# Design review: a minibinder against a META domain-containing protein

The target is a META domain-containing protein from Sphingobacteriaceae, and the sequence shown may be one domain of it.

Target sequence: MKIYLLLCLFALTSCNAVQHTADIPKLGESNWKLVAIEQKPVNFGDRAFLKFDEKEHKVSGKAVCNSFSSDYEMSGQKITFSGIISTKMYCEGIMDDENQIITQFQKTNRYEVKSDKLYLYAEGKLAMTFKR

Starting binder, 81 residues: DTLLDRLPELVKFAVRSARENKRPVLAVAEVEDRVFIAEVGPEGKILALFDNGSPVNFRMLSDNRVRLEFDGKTYEFELPQ

Backbone model:
Amino acid sequence: MKIYLLLCLFALTSCNAVQHTADIPKLGESNWKLVAIEQKPVNFGDRAFLKFDEKEHKVSGKAVCNSFSSDYEMSGQKITFSGIISTKMYCEGIMDDENQIITQFQKTNRYEVKSDKLYLYAEGKLAMTFKR
Amino acid sequence: DTLLDRLPELVKFAVRSARENKRPVLAVAEVEDRVFIAEVGPEGKILALFDNGSPVNFRMLSDNRVRLEFDGKTYEFELPQ
């Protein structure tokens, strides 16, 4: 059962009356701002984010300087990204960060949503953390 | 999602990026064992398309409509405004 229902009612059974969430967290309600790469906090402002289109099963965003988009598929807590399209501009001073973001994105195979955080995992390790 | 849809999607993405940023754009799509590249000028003019380094033929039918030939097939689509 979702912990969110329990938070609503302090383990009261009436939290189970929230019927709007199924087994899949809703990702498309807001932009997800990047706040960490692996364990390292980052702050790129509006230049690093994800936005999910749940109807088209597409995600788009920015990896600091370059924009990208991808198809995604979800099953349980698995998520995979495919068909990645990105711009390839050179932006002085940030290309290592951008390359790391794209690399971690490509390797992502699991996700978790807790409260206002989205965690992406690659190869069993925390890859990136986003906040809405 | 399929290989056949990826190059038109790349072109639309690159044109949109170039127009929004008012800068030339090089965009890349990697799918399976293929790498597609689109070069687009600062106002969204398609300059060149590549499939694993080989040029892809294309023709503008109007200001915002393009025809391209890929894997023996013809694709026509509208570019984003």
């Amino acid at each position: 059962m979702k912990i969110y229902l329990l938070l609503c009612l302090f383990a009261l059974t009436s939290c189970n009356a929230v019927q709007h969430t199924a087994d899949i967290p809703k990702l498309g309600e807001s932009n997800w701002k990047l706040v960490a790469i692996e364990q390292k906090p980052v702050n790129f402002g509006d230049r690093a984010f994800l936005k999910f289109d749940e109807k088209e099963h597409k995600v788009s965003g920015k990896a600091v300087c370059n924009s990208f988009s991808s198809d995604y598929e979800m099953s349980g807590q698995k998520i995979t990204f495919s068909g990645i399209i990105s711009t390839k501009m050179y932006c002085e001073g940030i290309m290592d960060d951008e390359n790391q973001i794209i690399t971690q994105f490509q390797k992502t195979n699991r996700y978790e949503v807790k409260s206002d955080k989205l965690y992406l995992y690659a190869e069993g390790k925390l890859a990136m953390t986003f906040k809405r | 999602d399929t290989l056949l849809d990826r190059l038109p999607e790349l072109v639309k993405f690159a044109v949109r990026s170039a127009r929004e940023n008012k800068r030339p754009v090089l965009a890349v799509a990697e799918v399976e064992d293929r790498v597609f590249i689109a070069e687009v000028g600062p106002e969204g003019k398609i300059l060149a398309l590549f499939d694993n380094g080989s040029p892809v033929n294309f023709r503008m039918l109007s200001d915002n409509r393009v025809r391209l030939e890929f894997d023996g097939k013809t694709y026509e689509f509208e570019l984003p405004q």

Structures and outcomes alike are computed, not measured: the effect of each change was inferred from how a structure prediction model judged the interface.

## Strand 1 of the binder

The first mutant carried E30→A. E30 sat on the binder's strand 1, where it made only marginal contact with the target's I84. The change removed a negative charge and most of the side chain. Bottom line on E30→A: predicted binding was unaffected, and the current lead stayed as it was. A30 kept the same marginal contact with I84. The likely reading is that the acid had been doing little here, so trimming it cost little.

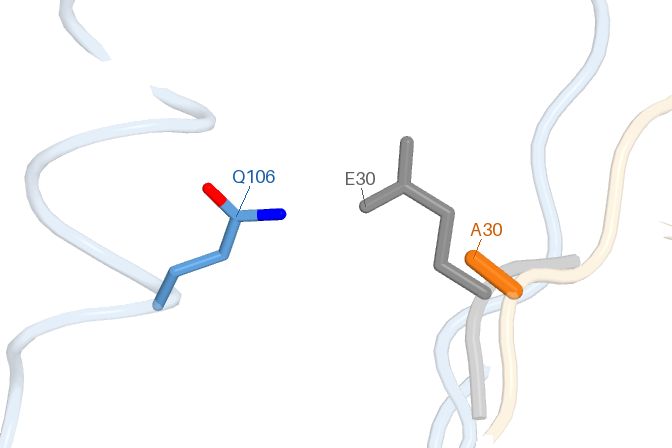
E30→A on the binder, with the target's Q106 drawn; the old side chain is gray, the new one orange and the target's residues blue. Each close-up shows one of several predicted models, with close polar atoms joined by dashes; the text counts only contacts that most of the models share.

The next mutant put a larger, greasy residue at the same place, E30→L. The starting point was again E30, with its slight contact with the target's I84. Scoring E30→L suggested poorer binding to the target, and the change was dropped. The model no longer placed the binder dependably, so there were no new contacts to read. Losing the charge cannot be the whole explanation, because alanine lost it too without penalty. The added hydrophobic bulk may be what this position disliked, though the contacts do not show why.

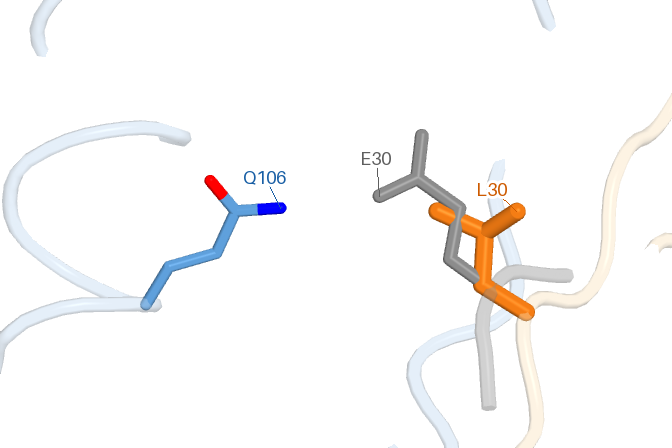
E30→L on the binder, with the target's Q106 drawn.

A27→H came next. A27 also lay on strand 1, a small residue only just reaching the target's S86 and T87. Histidine is much larger, and polar. The A27→H variant was predicted to bind the target far less avidly than the current lead, which was kept. The model lost its dependable placement of the binder altogether. A probable reason is size: a strand lying close to the target may have room for a methyl group at this point but not for an imidazole ring.

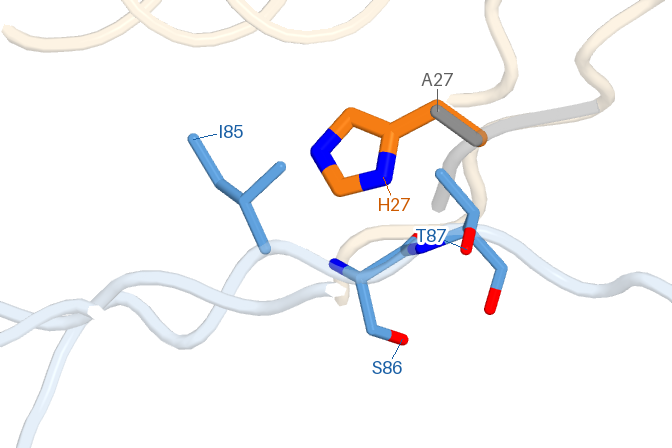
A27→H on the binder, laid onto the earlier design's pose, with the target's I85, S86 and T87 drawn.

L26→I was a much gentler change. L26, on the same strand, held the target through a hydrogen bond between its backbone and the backbone of K88. Leucine and isoleucine have the same atoms and nearly the same greasiness, differing in where the side chain branches. Applied to the current lead, L26→I was predicted to be binding-neutral, and the leucine was retained. I26 kept the backbone hydrogen bond to K88. Elsewhere, the binder's R6 lost its contact with the target's I85, with no visible penalty. Since the main contact runs through the backbone, a swap of similar side chains would be expected to matter little.

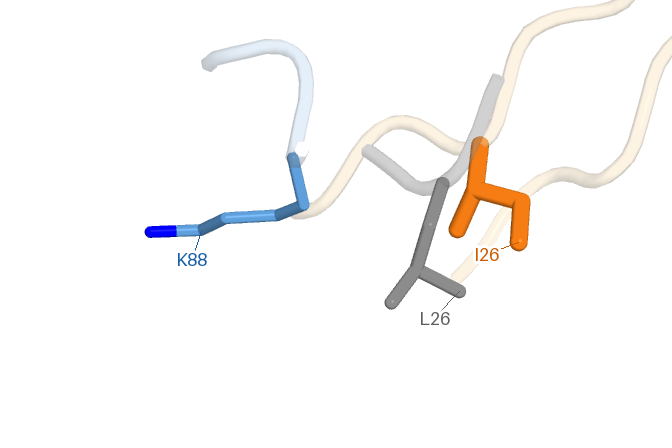
L26→I on the binder, with the target's K88 drawn.

## The face of helix 1

Attention then moved to helix 1 with F13→M. F13 was the broadest contact on the helix, lying against the target's S67, F68, S69, I85, S86 and T87. The change exchanged a rigid aromatic ring for a flexible, unbranched chain that is still hydrophobic. The outcome of F13→M for engagement of the target was a predicted improvement, and M13 was carried forward in the new lead. M13 covered the same six target residues. Around it, the binder's E9 gained a hydrogen bond to S69, while N21 and R23 both came to rest against M89. One inference is that the flexible side chain fitted this mixed surface more easily and let its neighbors settle closer.

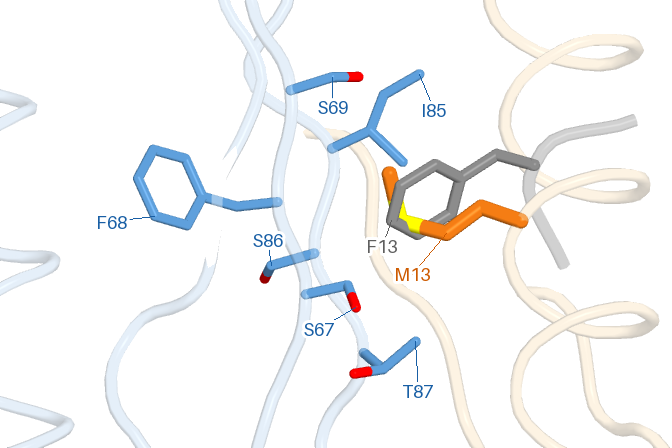
F13→M on the binder, with the target's S67, F68, S69, I85, S86 and T87 drawn.

One of those newly engaged neighbors was changed next, N21→K. N21 sat towards the end of helix 1, and in the current lead it rested against the target's M89. Lysine is longer and brings a positive charge. Bottom line on N21→K: poorer predicted binding, so asparagine stayed. The model gave no dependable placement for the mutant, and hence no contacts for K21. A plausible reason is that the uncharged M89 offers a lysine's charge nothing to pair with.

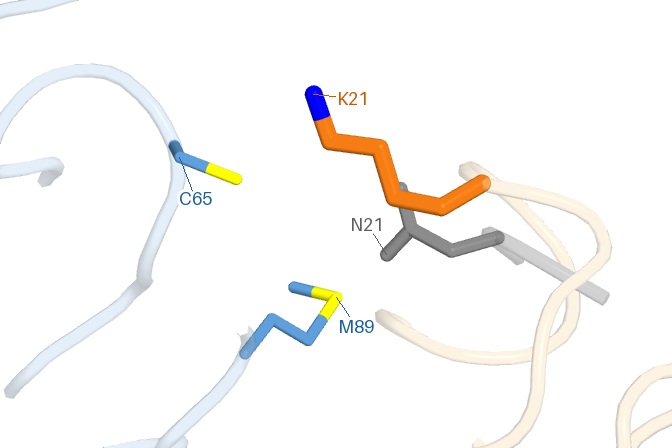
N21→K on the binder, with the target's C65 and M89 drawn.

R6→K followed, near the start of helix 1. R6 did several jobs: it formed a salt bridge with the target's D71, its side chain hydrogen-bonded to the backbone of G83, and it lay against G83 and I85. It also sat close to the target's K58, which carries the same positive charge. Scoring R6→K suggested better binding to the target, and K6 entered the lead. Lysine kept the salt bridge, the hydrogen bond and both of the packing contacts, while the close approach to K58 disappeared. Relief from that like-charge repulsion is the likeliest reason for the predicted gain.

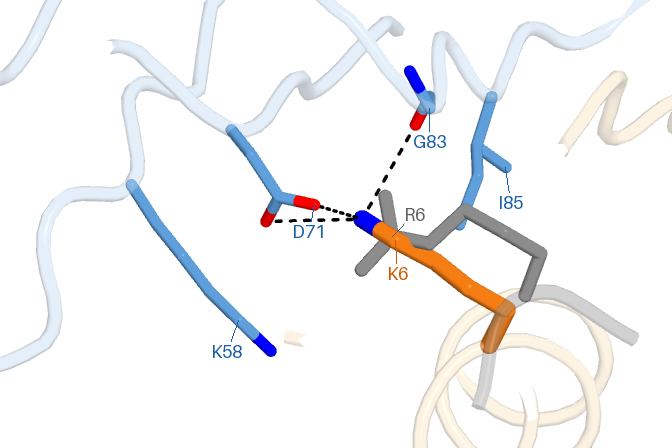
R6→K on the binder, with the target's K58, D71, G83 and I85 drawn.

Position 13 was then revisited with M13→R. M13 still lay across S67, F68, S69, I85, S86 and T87 of the target. Arginine matches methionine for flexibility but ends in a positive charge. The M13→R variant was predicted to bind the target far less avidly than the current lead, and methionine remained. The dependable placement was lost entirely. The probable cause is the charge: it would be costly to bury against hydrophobic residues such as F68 and I85, and none of the six contacted residues is acidic.

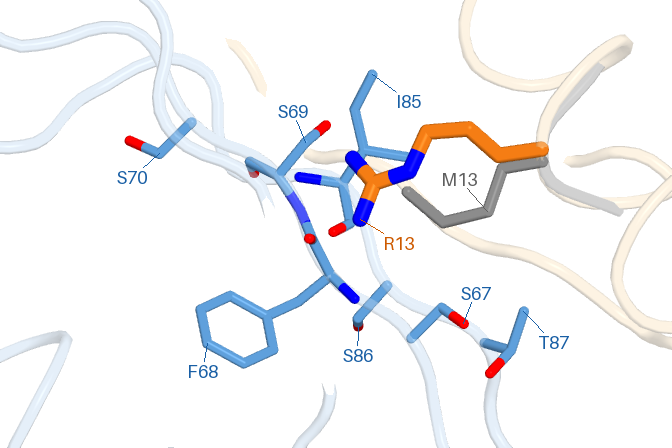
M13→R on the binder, laid onto the earlier design's pose, with the target's S67, F68, S69, S70, I85, S86 and T87 drawn.

E20→F tested a spot near the far end of helix 1. E20 only grazed the target's K62; the two charges are opposite, but no salt bridge had formed. Phenylalanine replaced the acid with a large hydrophobic ring. Applied to the current lead, E20→F was predicted to be binding-neutral, and E20 was kept. F20 found no steady contact with the target. The position appears to lie at the margin of the interface, where neither charge nor aromatic bulk has much to act on.

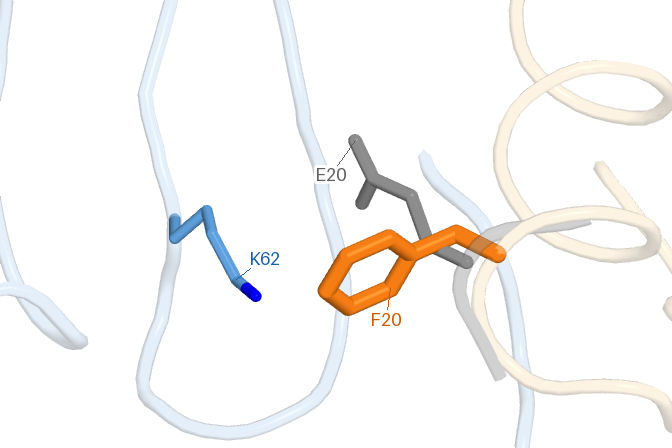
E20→F on the binder, with the target's K62 drawn.

## The strand's middle, the helix and the first residue

V28→Y returned to strand 1. V28 held the target by a backbone hydrogen bond to the backbone of S86, and its side chain rested against K88. Tyrosine is far bulkier than valine and adds a hydroxyl group. The outcome of V28→Y for engagement of the target was a large predicted loss, and valine stayed. Y28 itself kept both the backbone bond to S86 and the contact with K88. What went missing was nearby: the binder's E30 lost its backbone hydrogen bond to I84. The larger side chain may have disturbed the pairing of the two strands, although one lost bond does not clearly account for so large a drop.

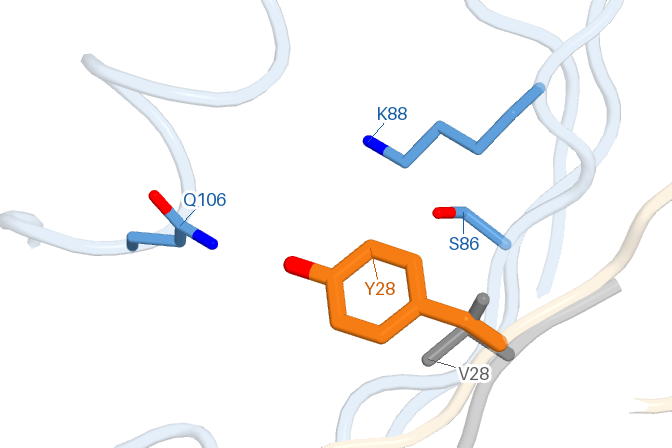
V28→Y on the binder, with the target's S86, K88 and Q106 drawn.

Next came K6→L, back on helix 1. K6 was making the salt bridge with D71, the side-chain hydrogen bond to the backbone of G83, and contacts with G83 and I85. Leucine can supply only the greasy part of that. Bottom line on K6→L: much poorer predicted binding, and lysine was kept. L6 still touched G83, but the salt bridge, the hydrogen bond and the contact with I85 were all gone. The target's D71 was thus left without this positive partner, which is probably the main cost.

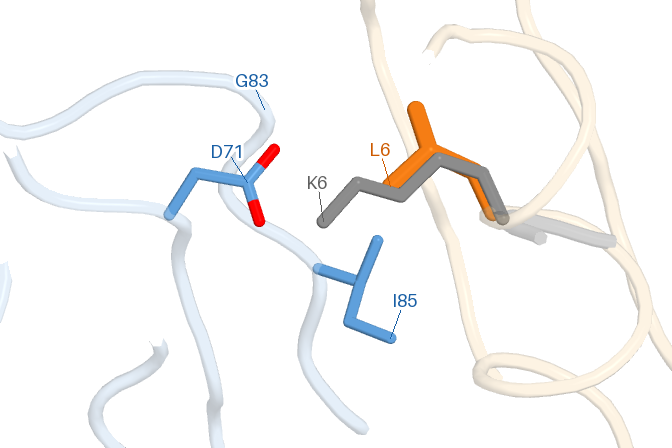
K6→L on the binder, with the target's D71, G83 and I85 drawn.

D1→N altered the binder's first residue, in the loop ahead of helix 1. In the starting design D1 had been near the target's D71, like charge to like, but in the current lead it had no steady contact. Asparagine is close in size and lacks the charge. Scoring D1→N suggested unchanged binding to the target, and D1 was left in place. N1 had no steady contact either. With neither residue engaged, little effect would be expected.

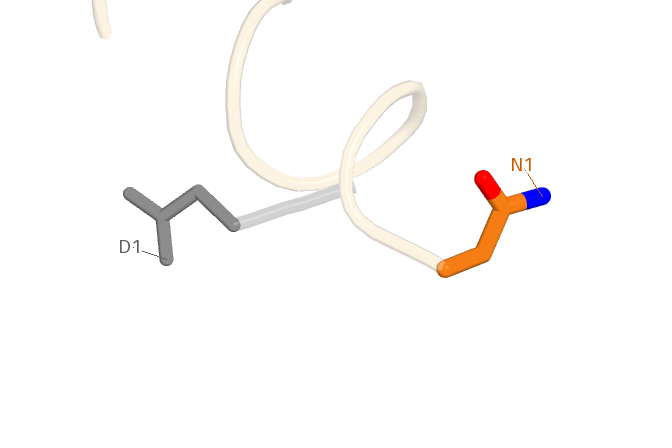
D1→N on the binder, with the old binder laid onto the new pose and no target residue close enough to be drawn.

## The loop, the neighboring strand and the helix's acid

R23→L changed the loop between helix 1 and strand 1. R23 lay against the target's M89, and its side chain hydrogen-bonded to the backbone of Y90. Leucine is hydrophobic and cannot make that bond. The R23→L variant was predicted to bind the target less avidly than the current lead, and arginine stayed. L23 made no steady contact at all, losing even M89. The likely lesson is that arginine's length and polar end anchored it here, and that greasiness alone did not replace them.

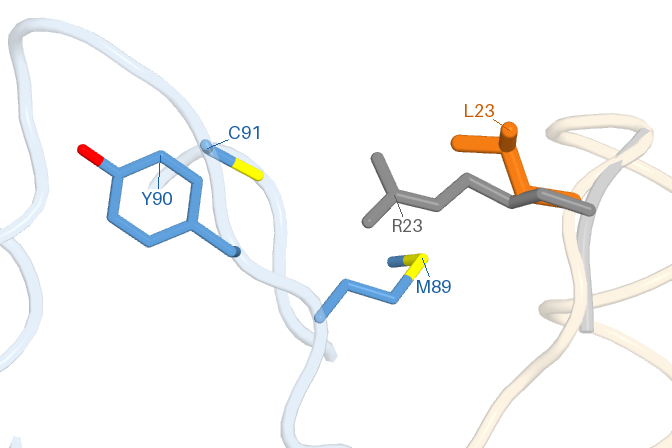
R23→L on the binder, with the target's M89, Y90 and C91 drawn.

A29→V enlarged a small residue on strand 1. A29 touched the target's I85. Valine adds modest hydrophobic bulk. Applied to the current lead, A29→V was predicted to be binding-neutral, so alanine was retained. V29 kept I85 and gained contact with G83, while the binder's E30 lost its backbone hydrogen bond to I84. The small gain and the small loss may have offset each other.

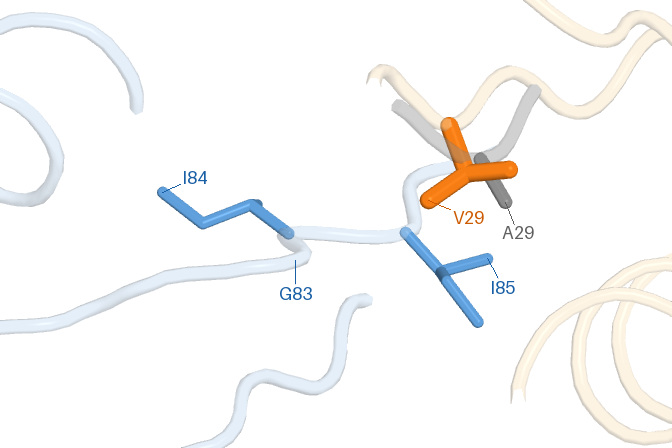
A29→V on the binder, with the target's G83, I84 and I85 drawn.

E9→W addressed the acidic residue in the middle of the helix's contact face. E9 formed a salt bridge with the target's K58, hydrogen-bonded to S69 and lay against I85. Tryptophan offers a large aromatic surface but no negative charge. The outcome of E9→W for engagement of the target was a predicted loss, and glutamate was kept. W9 did cover K58, S69 and I85, yet the salt bridge and the hydrogen bond were gone. More surface apparently did not make up for the missing charge opposite K58.

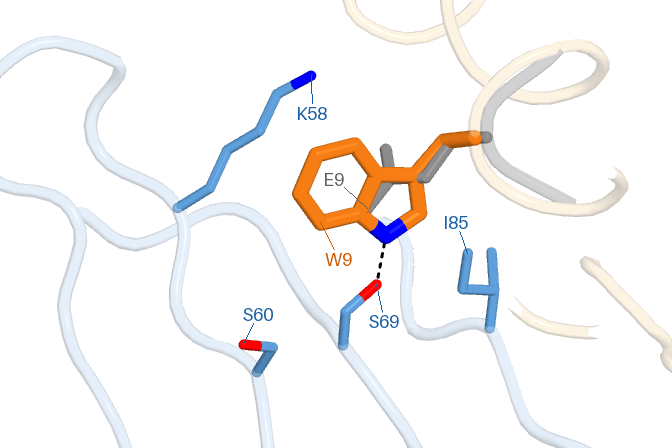
E9→W on the binder, with the target's K58, S60, S69 and I85 drawn.

## The strand's edge and the start of the helix

Position 30 came up again, this time as E30→H. In the current lead E30 was joined to the target's I84 by a backbone hydrogen bond. Histidine removes the negative charge but stays polar, and it brings a ring. Bottom line on E30→H: improved predicted binding, and H30 was carried forward. The listed contact did not change, as H30 kept the same backbone bond to I84. The contacts therefore do not explain the gain. Loss of the acid alone is an unlikely reason, since alanine had made no difference on the earlier lead.

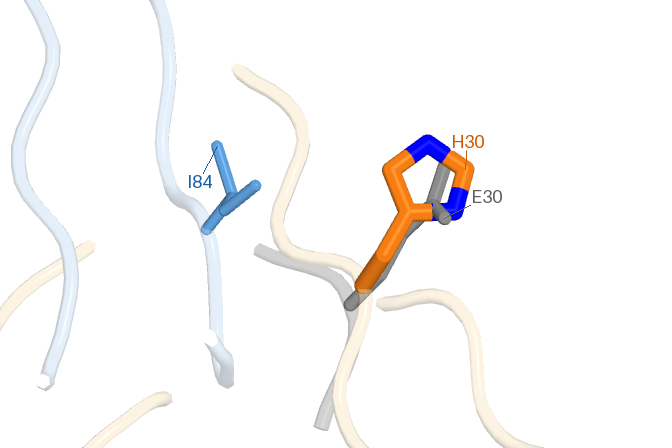
E30→H on the binder, with the target's I84 drawn.

D5→R reversed a charge near the start of helix 1. D5 had no steady contact with the target, although the target's acidic D71 was already paired with the neighboring K6. Scoring D5→R suggested better binding to the target, and R5 joined the lead. R5 formed a salt bridge of its own with D71, and K6 was no longer crowded against the like-charged K58. A second positive partner for D71 is the plainest explanation.

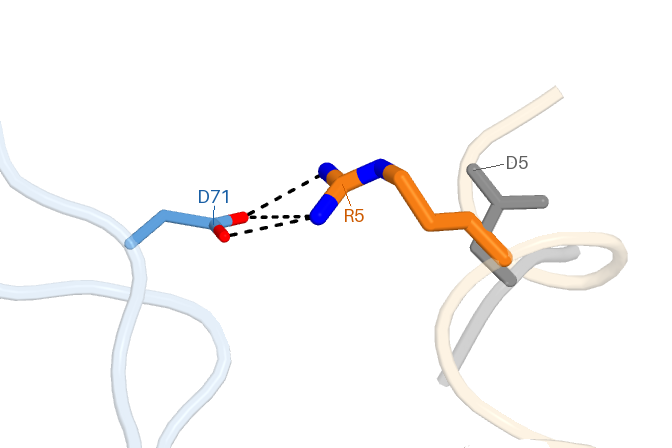
D5→R on the binder, with the target's D71 drawn.

The last mutant, M13→F, restored the original phenylalanine in the much-changed lead. M13 was still covering S67, F68, S69, I85, S86 and T87. The M13→F variant was predicted to bind the target far less avidly than the current lead, and methionine stayed. F13 reached the same six residues, so the direct contacts do not separate the two. The surroundings did: E9 lost its hydrogen bond to S69 and its contact with I85, K6 lost I85 as well, and like charges drew close, K6 to K58 and E9 to D71. The rigid ring probably fitted less well alongside these charged neighbors.

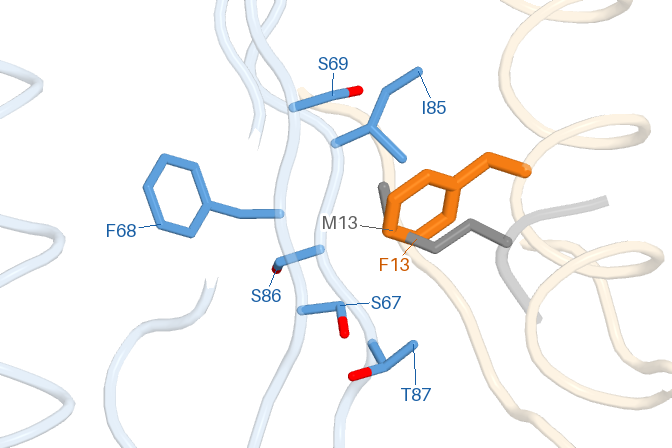
M13→F on the binder, with the target's S67, F68, S69, I85, S86 and T87 drawn.

## The final design

The best design overall was the lead that came out of D5→R. It differed from the start by four changes, F13→M, R6→K, E30→H and D5→R, and its predicted binding was far better than the starting design's. The model was confident in its interface.

Final binder: DTLLRKLPELVKMAVRSARENKRPVLAVAHVEDRVFIAEVGPEGKILALFDNGSPVNFRMLSDNRVRLEFDGKTYEFELPQ

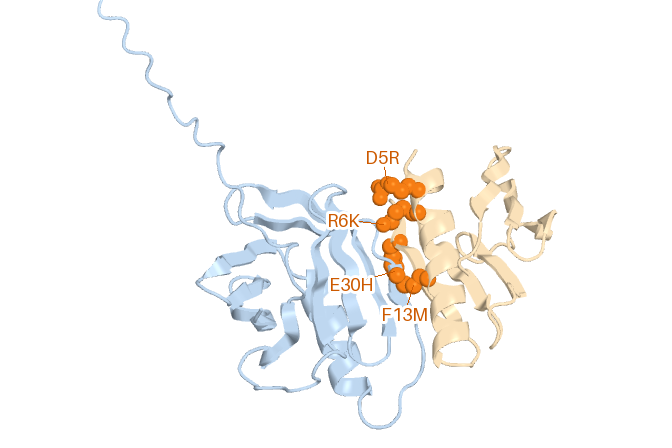
The whole final complex, with the target pale blue, the binder pale orange and the side chains that differ from the start shown as orange spheres.

## What this target wants from a binder

The predictions favor a helix that matches the target's charges around a hydrophobic center. Facing the target's D71, positive residues are preferred: lysine at position 6, which also holds the backbone of G83, and arginine at 5. Arginine at 6 was workable but sat near K58, while leucine there was heavily penalized. Facing K58, position 9 favors glutamate, which also bonds to S69; tryptophan covered the area without replacing that charge.

At position 13, over F68, I85 and the serines and threonine around them, the predictions favor a flexible hydrophobic side chain. Methionine beat phenylalanine in both directions, on two different leads, and arginine was strongly disfavored. Near M89, asparagine at 21 was preferred to lysine, and arginine at 23 to leucine, the latter apparently for its bond to the backbone of Y90.

Strand 1 holds the target largely through backbone hydrogen bonds to I84, S86 and K88, and the predictions favor modest side chains along it. Alanine at 27 and valine at 28 should not be swapped for bulky rings. Positions 26 and 29 tolerated small hydrophobic exchanges. At position 30 histidine was favored and leucine disfavored, for reasons the contacts leave open, so that preference deserves less trust as a general rule. Positions 1 and 20 had little influence in the single change tried at each, which may leave them free for other needs.